The starting design is a 69-residue minibinder with three helices. It lays helices 1 and 3 against a mainly helical site on its target, the bifunctional ligase/repressor BirA from Bacillota. Binding has not been measured: all structures and outcomes here are computed predictions.

Target sequence: MENEFLKYLKDYHTGKEKAASSAYLQNKLSISSRTIRKIVNQLRNDGIPICSDENGYYYAEDTDEVLNSIYQMTSRIREIARAKNGLVKSLKRFPDNSGQLILQIDGGEEKR

Starting design: SNHEMSADARELLGLFQAAEAFFVDGVELSREELQDIIDRLQRLKDEGDFSDELRANIQSRINDVREAQ

Predicted starting complex, target first:
């Protein structure tokens, strides 16, 4: 299915102006939106220049389109990283004795 | 592929990757290294043969690095 998807996109939807919506591809290729996202992710992991925007998916026509996609992906990764760092900072709201456990030894004796 | 990629596009990729290392991976860069990234991005925006959309995105990345100085 990945090869069929890739060939179709490359043949008919090369360039940002020819982006195909998820709904269009679902109907045309008889696959779900989830399947499209999985295929696109796998193709990108293999170094295939599948781009996307608000109008849908396309095969990159030139390096300019790939560089725009790289820019957009870096921006999304930054947002996820900011959220993760916010969670790290939120730990300050909890009392910090995690590295120190103070035991009451009134009922126990040190062994010596 | 590398043989289809202009020298300006290759330099832009390297600068986008350097900015990603700084913003995402927390790589420490000096004030001078950050200024160098800004200056090179500005030259590419002004002189490179890129689309208007990519020029706008180069400007946005310049602004991001300036804000982080």
């Amino acid at each position: 299915m990945e090869n069929e998807f890739l060939k179709y996109l490359k043949d008919y939807h090369t360039g940002k102006e020819k982006a195909a919506s998820s709904a269009y591809l679902q109907n045309k290729l008889s696959i779900s939106s989830r399947t499209i996202r999985k295929i696109v992710n796998q193709l990108r992991n293999d170094g295939i220049p599948i781009c996307s925007d608000e109008n849908g998916y396309y095969y990159a026509e030139d390096t300019d389109e790939v560089l725009n996609s790289i820019y957009q992906m870096t921006s999304r990764i930054r947002e996820i990283a900011r959220a993760k760092n916010g969670l790290v900072k939120s730990l300050k709201r909890f009392p910090d004795n995690s590295g120190q456990l103070i035991l009451q030894i009134d009922g126990g004796e040190e062994k010596r | 592929s590398n043989h289809e990629m202009s020298a300006d596009a290759r330099e832009l990729l390297g600068l986008f990757q350097a900015a990603e290392a700084f913003f995402v991976d927390g790589v420490e860069l000096s004030r001078e290294e950050l200024q160098d990234i800004i200056d090179r991005l500005q030259r590419l925006k002004d002189e490179g043969d890129f689309s208007d959309e990519l020029r706008a995105n180069i400007q946005s990345r310049i602004n991001d690095v300036r804000e982080a100085q």

On binder helix 1, Leu13 and Phe16 cover target Leu67, while Glu20, Phe23 and Val24 meet target Thr74, Arg78 and Ile77, respectively. On helix 3, Asn57, Ser60 and Arg61 surround target Tyr71, and the binder's Asp64 pairs with target Arg78. Each design below is made from, and compared with, the best one so far, called the parent.

The substitution p.Glu20Asp is computed to be unfavorable. In the parent, binder Glu20 rests against target Thr74 and hydrogen-bonds to it. Aspartate keeps the charge but is a methylene shorter, so it may lack the reach, although the complex is too uncertain to show this.

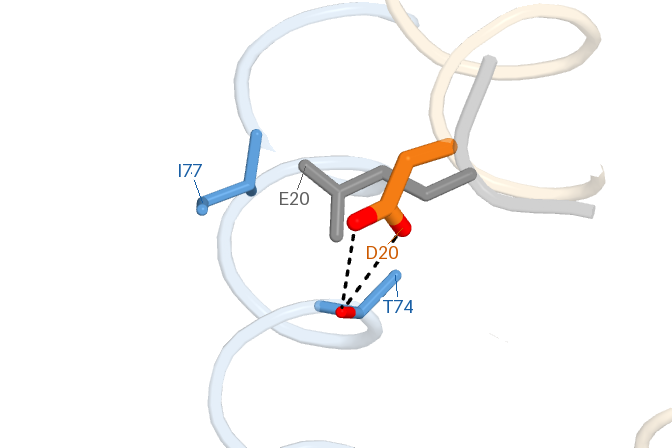
Close-up of p.Glu20Asp with target Thr74 and Ile77, showing the old side chain in gray, the new one in orange and target residues in blue. In every panel, a dashed line is a polar contact in that particular model; the text goes by what most predictions agree on, which may be fewer bonds.

Together, p.Phe16Ser/p.Phe23Tyr are predicted to be damaging. Binder Ser16 hydrogen-bonds to target Thr74 and, through the backbone, to Tyr71, but gives up the ring's contact with Leu67. Binder Tyr23 stays against target Arg78. Elsewhere on the binder, Leu12 and Glu53 gain contacts, while Leu13 leaves target Leu67 and Glu20 leaves Thr74. The new polar bonds seem not to repay the lost packing, but neither substitution is tested alone.

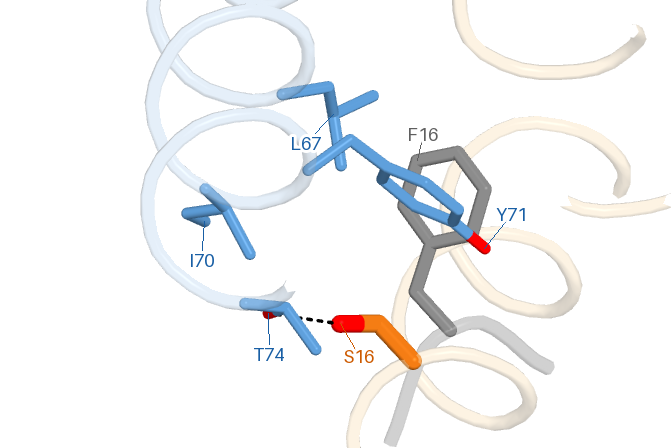
The p.Phe16Ser site with target Leu67, Ile70, Tyr71 and Thr74.

With p.Phe16Tyr, the design is computed to be strongly unfavorable. Binder Phe16 lies against target Leu67 and Tyr71, and the tyrosine version cannot be placed reliably on the target. An added hydroxyl may find neither room nor a partner in this largely nonpolar spot.

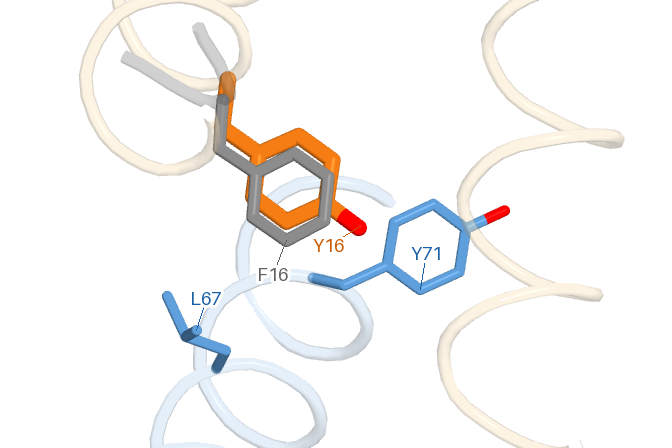
Binder p.Phe16Tyr beside target Leu67 and Tyr71.

On helix 3, p.Asp64Met is predicted to be severely damaging. Binder Asp64 forms a salt bridge with target Arg78, which neutral methionine cannot do. No dependable binding mode emerges, suggesting that the charge pair helps to position the helix.

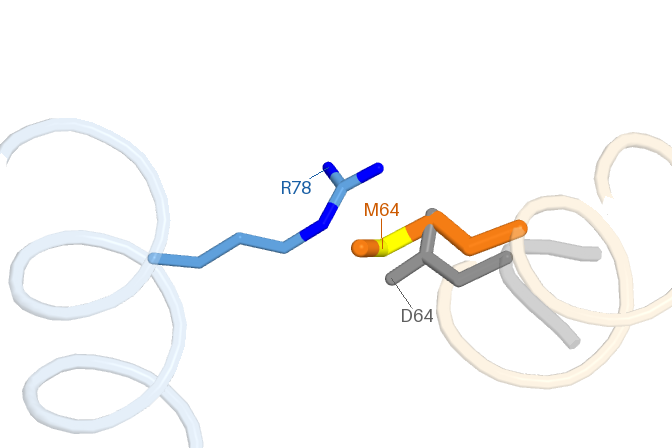
Binder p.Asp64Met with target Arg78.

The pair p.Leu13Phe/p.Val24Ala is computed to be highly unfavorable. It enlarges the binder side chain facing target Leu67 and shrinks the one facing Ile77. The resulting complex is too uncertain for its contacts to be read, and this design alone cannot divide the blame.

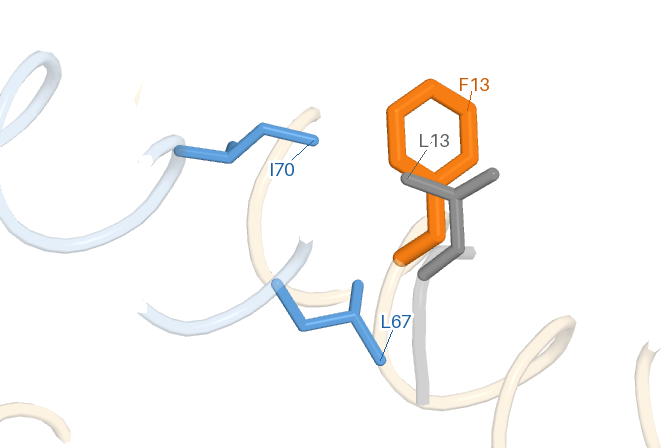
The p.Leu13Phe site with target Leu67 and Ile70.

The combination p.Lys45Ala/p.Asp64Glu is predicted to be advantageous. Binder position 45, on helix 2, has no lasting target contact before or after. Binder Glu64 keeps the salt bridge to target Arg78 without the earlier packing, and binder Ser60 lets go of target Tyr71. The longer acid may pair more comfortably, but the contacts do not clearly explain the gain, and either substitution could contribute. Both are carried forward.

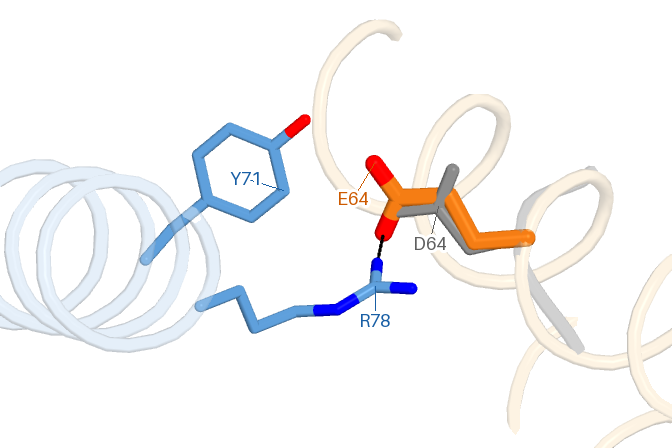
Binder p.Asp64Glu with target Tyr71 and Arg78.

Near the binder's N-terminus, p.Met5Leu is computed to be unfavorable. Leucine sits against target Thr63 just as methionine does, so the contacts offer no explanation. An unbranched, flexible side chain may simply fit this loop position better.

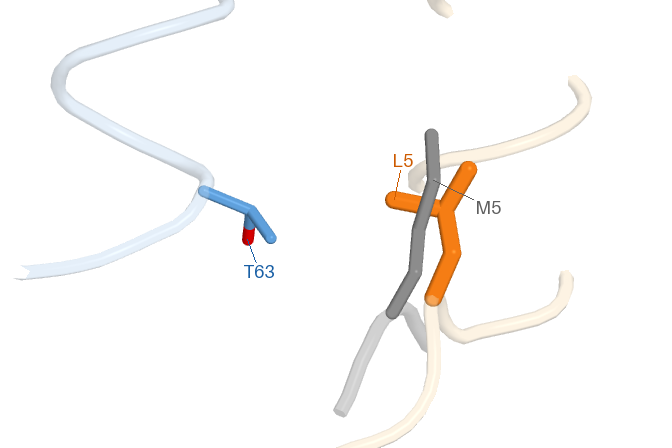
The p.Met5Leu site with target Thr63.

For p.Met5Arg/p.Asn57Thr, the predicted effect is severely damaging. In the parent, Met5 touches target Thr63, while Asn57 hydrogen-bonds to target Asn68 and leans on Tyr71. Arginine adds a charge, and threonine replaces an amide with a branched side chain less suited to helices. Either could be responsible, and the model settles on no trustworthy arrangement.

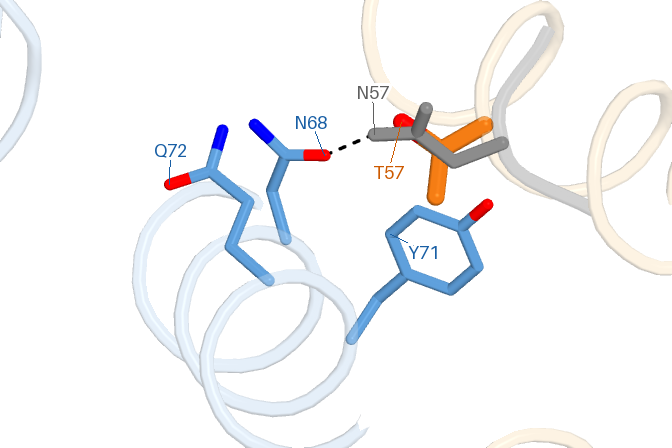
Binder p.Asn57Thr with target Asn68, Tyr71 and Gln72.

In helix 1, p.Ala9Leu is computed to be strongly unfavorable. Binder Ala9 only grazes target Thr63 and Leu67, and with leucine the binder's placement becomes uncertain. Light contact need not mean spare room: the larger side chain may push the surfaces apart.

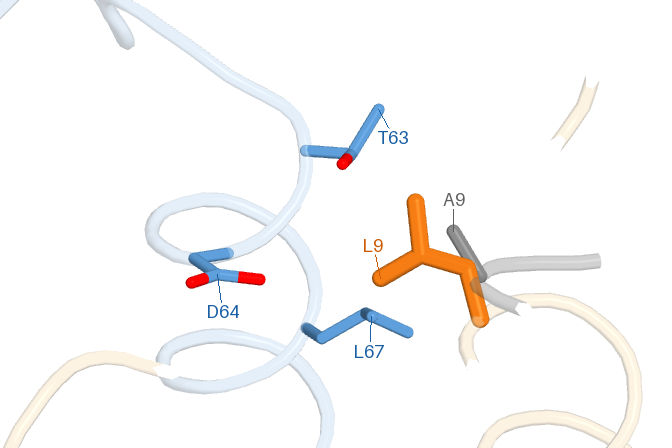
The p.Ala9Leu site with target Thr63, Asp64 and Leu67.

The isomeric substitution p.Leu13Ile is predicted to be highly damaging. Both binder side chains contact target Leu67, so no missing partner accounts for the drop. Isoleucine branches next to the backbone, which may suit the helix or the local packing poorly.

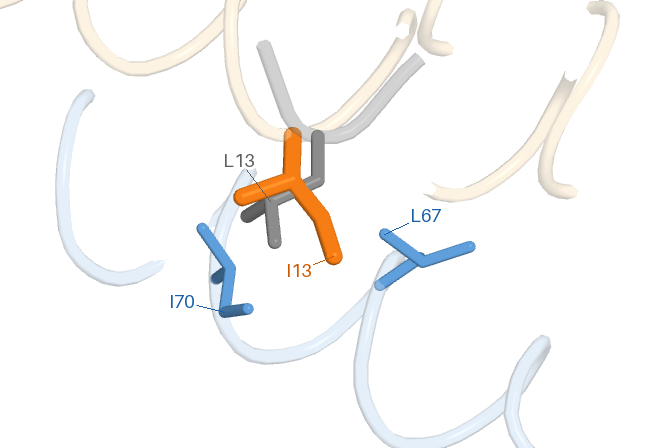
Binder p.Leu13Ile beside target Leu67 and Ile70.

Reversing a charge with p.Glu20Lys is computed to be strongly favorable. Binder Lys20 still lies against target Thr74, though the hydrogen bond is gone. Given the aspartate result, a long aliphatic stem may matter more than that bond. The positive charge could also help, but no new salt bridge appears. This design becomes the parent.

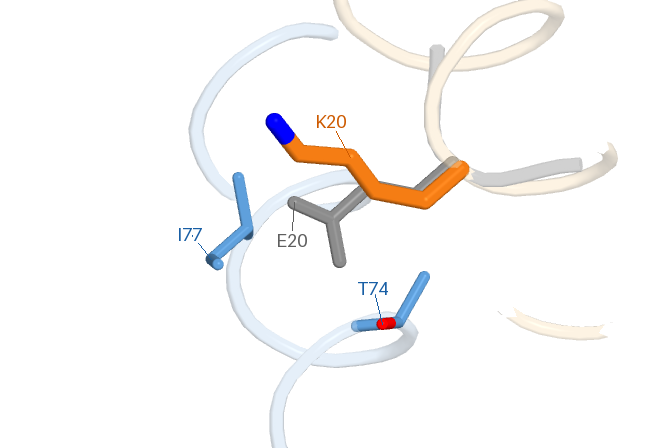
The p.Glu20Lys site with target Thr74 and Ile77.

On its own, p.Val24Ala is predicted to be severely damaging. In this parent, Val24 nestles against target Ile77 and Arg78, whereas alanine only brushes Ile77. Binder Met5 also loses target Thr63, although binder Arg61 gains a hydrogen bond to the backbone of target Tyr71. Valine's methyl groups probably supply important nonpolar packing.

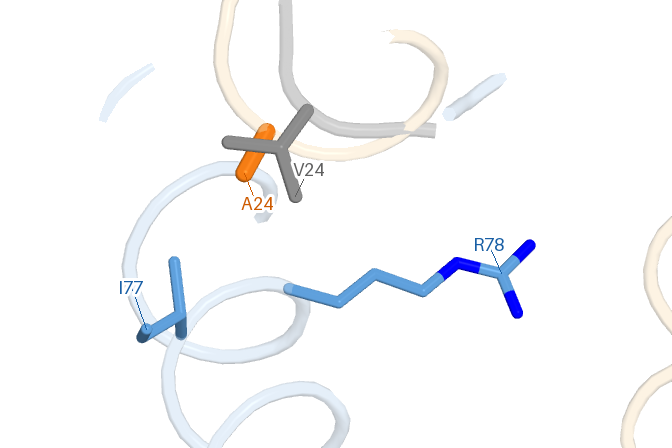
Binder p.Val24Ala with target Ile77 and Arg78.

Combined, p.Leu13Phe/p.Glu28Ala are predicted to be tolerated, leaving the design about level with the parent. Binder Phe13 reaches target Ile70 as well as Leu67, and binder Arg61 again bonds to the backbone of target Tyr71. Binder position 28 skims target Arg112 with either side chain. This points to p.Val24Ala as the likelier cause of the earlier p.Leu13Phe/p.Val24Ala result, though the parents differ. Neither new substitution is kept.

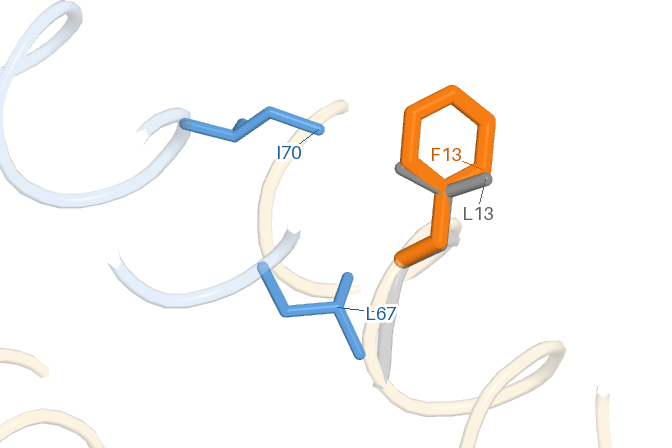
Binder p.Leu13Phe beside target Leu67 and Ile70.

The design with p.Glu28Pro/p.Asn57Met is computed to be highly unfavorable. Methionine lacks the amide with which binder Asn57 bonds to target Asn68, and proline constrains the binder loop near target Arg112. No reliable complex is obtained, so the cause remains open.

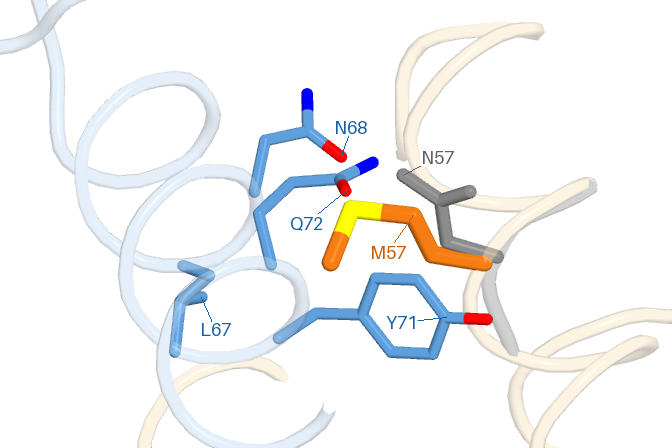
Binder p.Asn57Met, overlaid on the parent's pose, with target Leu67, Asn68, Tyr71 and Gln72.

In the loop after helix 1, p.Gly26Gln is predicted to be damaging. Binder Gly26 makes a backbone hydrogen bond to target Arg112, which glutamine trades for a glancing contact with target Asn85. Binder Phe16 also slips off target Leu67. Glycine may allow a backbone turn that glutamine adopts less easily.

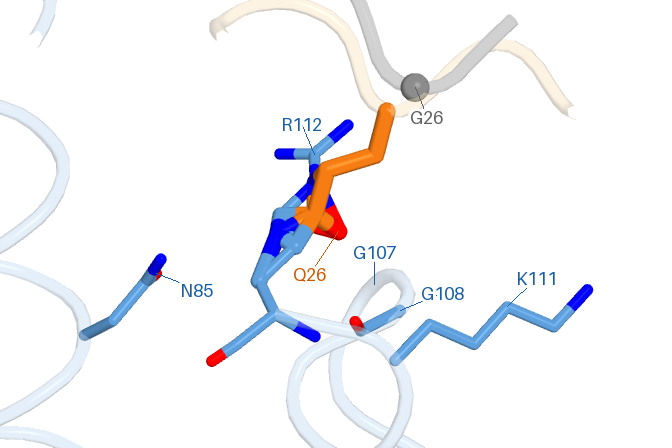
The p.Gly26Gln site with target Asn85, Gly107, Gly108, Lys111 and Arg112.

Back on helix 1, p.Phe23Leu is computed to be favorable. Binder Phe23 touches target Arg78 and Arg112, while leucine keeps only Arg78. Binder Ala68 now meets target Arg112, and binder Arg61 gains packing against target Thr74 and a bond to the Tyr71 backbone, although binder Val24 leaves target Ile77. The smaller side chain may let helix 3 settle closer. The substitution is kept.

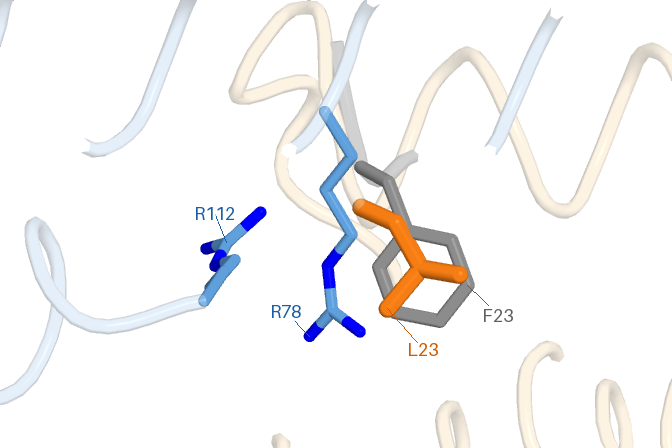
Binder p.Phe23Leu with target Arg78 and Arg112.

The best design overall carries p.Glu20Lys/p.Phe23Leu/p.Lys45Ala/p.Asp64Glu. It is computed to be far more favorable than the start, and its interface is modelled with confidence.

Final design: SNHEMSADARELLGLFQAAKAFLVDGVELSREELQDIIDRLQRLADEGDFSDELRANIQSRINEVREAQ

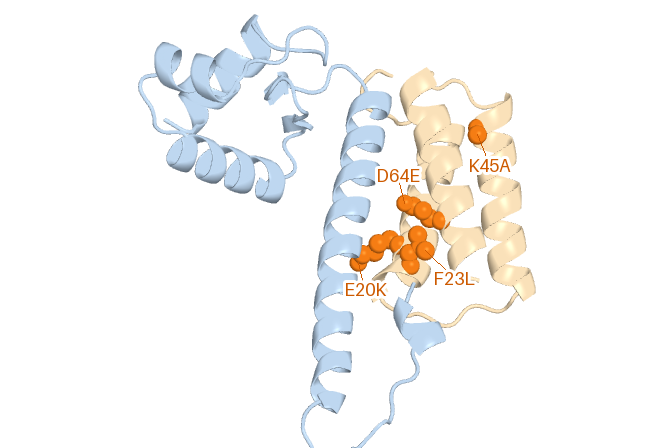
The whole final complex, with the target in pale blue, the binder in pale orange and side chains that differ from the start as orange spheres.

Against this target, the predictions favor a largely nonpolar face on binder helix 1. That means phenylalanine at 16 over target Leu67 and Tyr71, and leucine at 23 and valine at 24 against target Arg78. At binder position 13 they favor leucine, with phenylalanine apparently acceptable, and at 20 they prefer lysine to either acid beside target Thr74.

On helix 3, they favor an acid at binder position 64 to pair with target Arg78. Binder Asn57 seems worth keeping opposite target Asn68, though it is only ever changed alongside another residue. Binder Ser51, Glu53, Leu54, Ser60 and Arg61 also line the interface, and Phe22, Val27, Glu28 and Ala68 gather around target Arg112, but none is tested alone.

Elsewhere on the binder, the predictions favor keeping Met5, a small Ala9 and Gly26. They weigh against isoleucine at 13, tyrosine at 16, shortening the side chain at 20 or 24, and removing the charge at 64.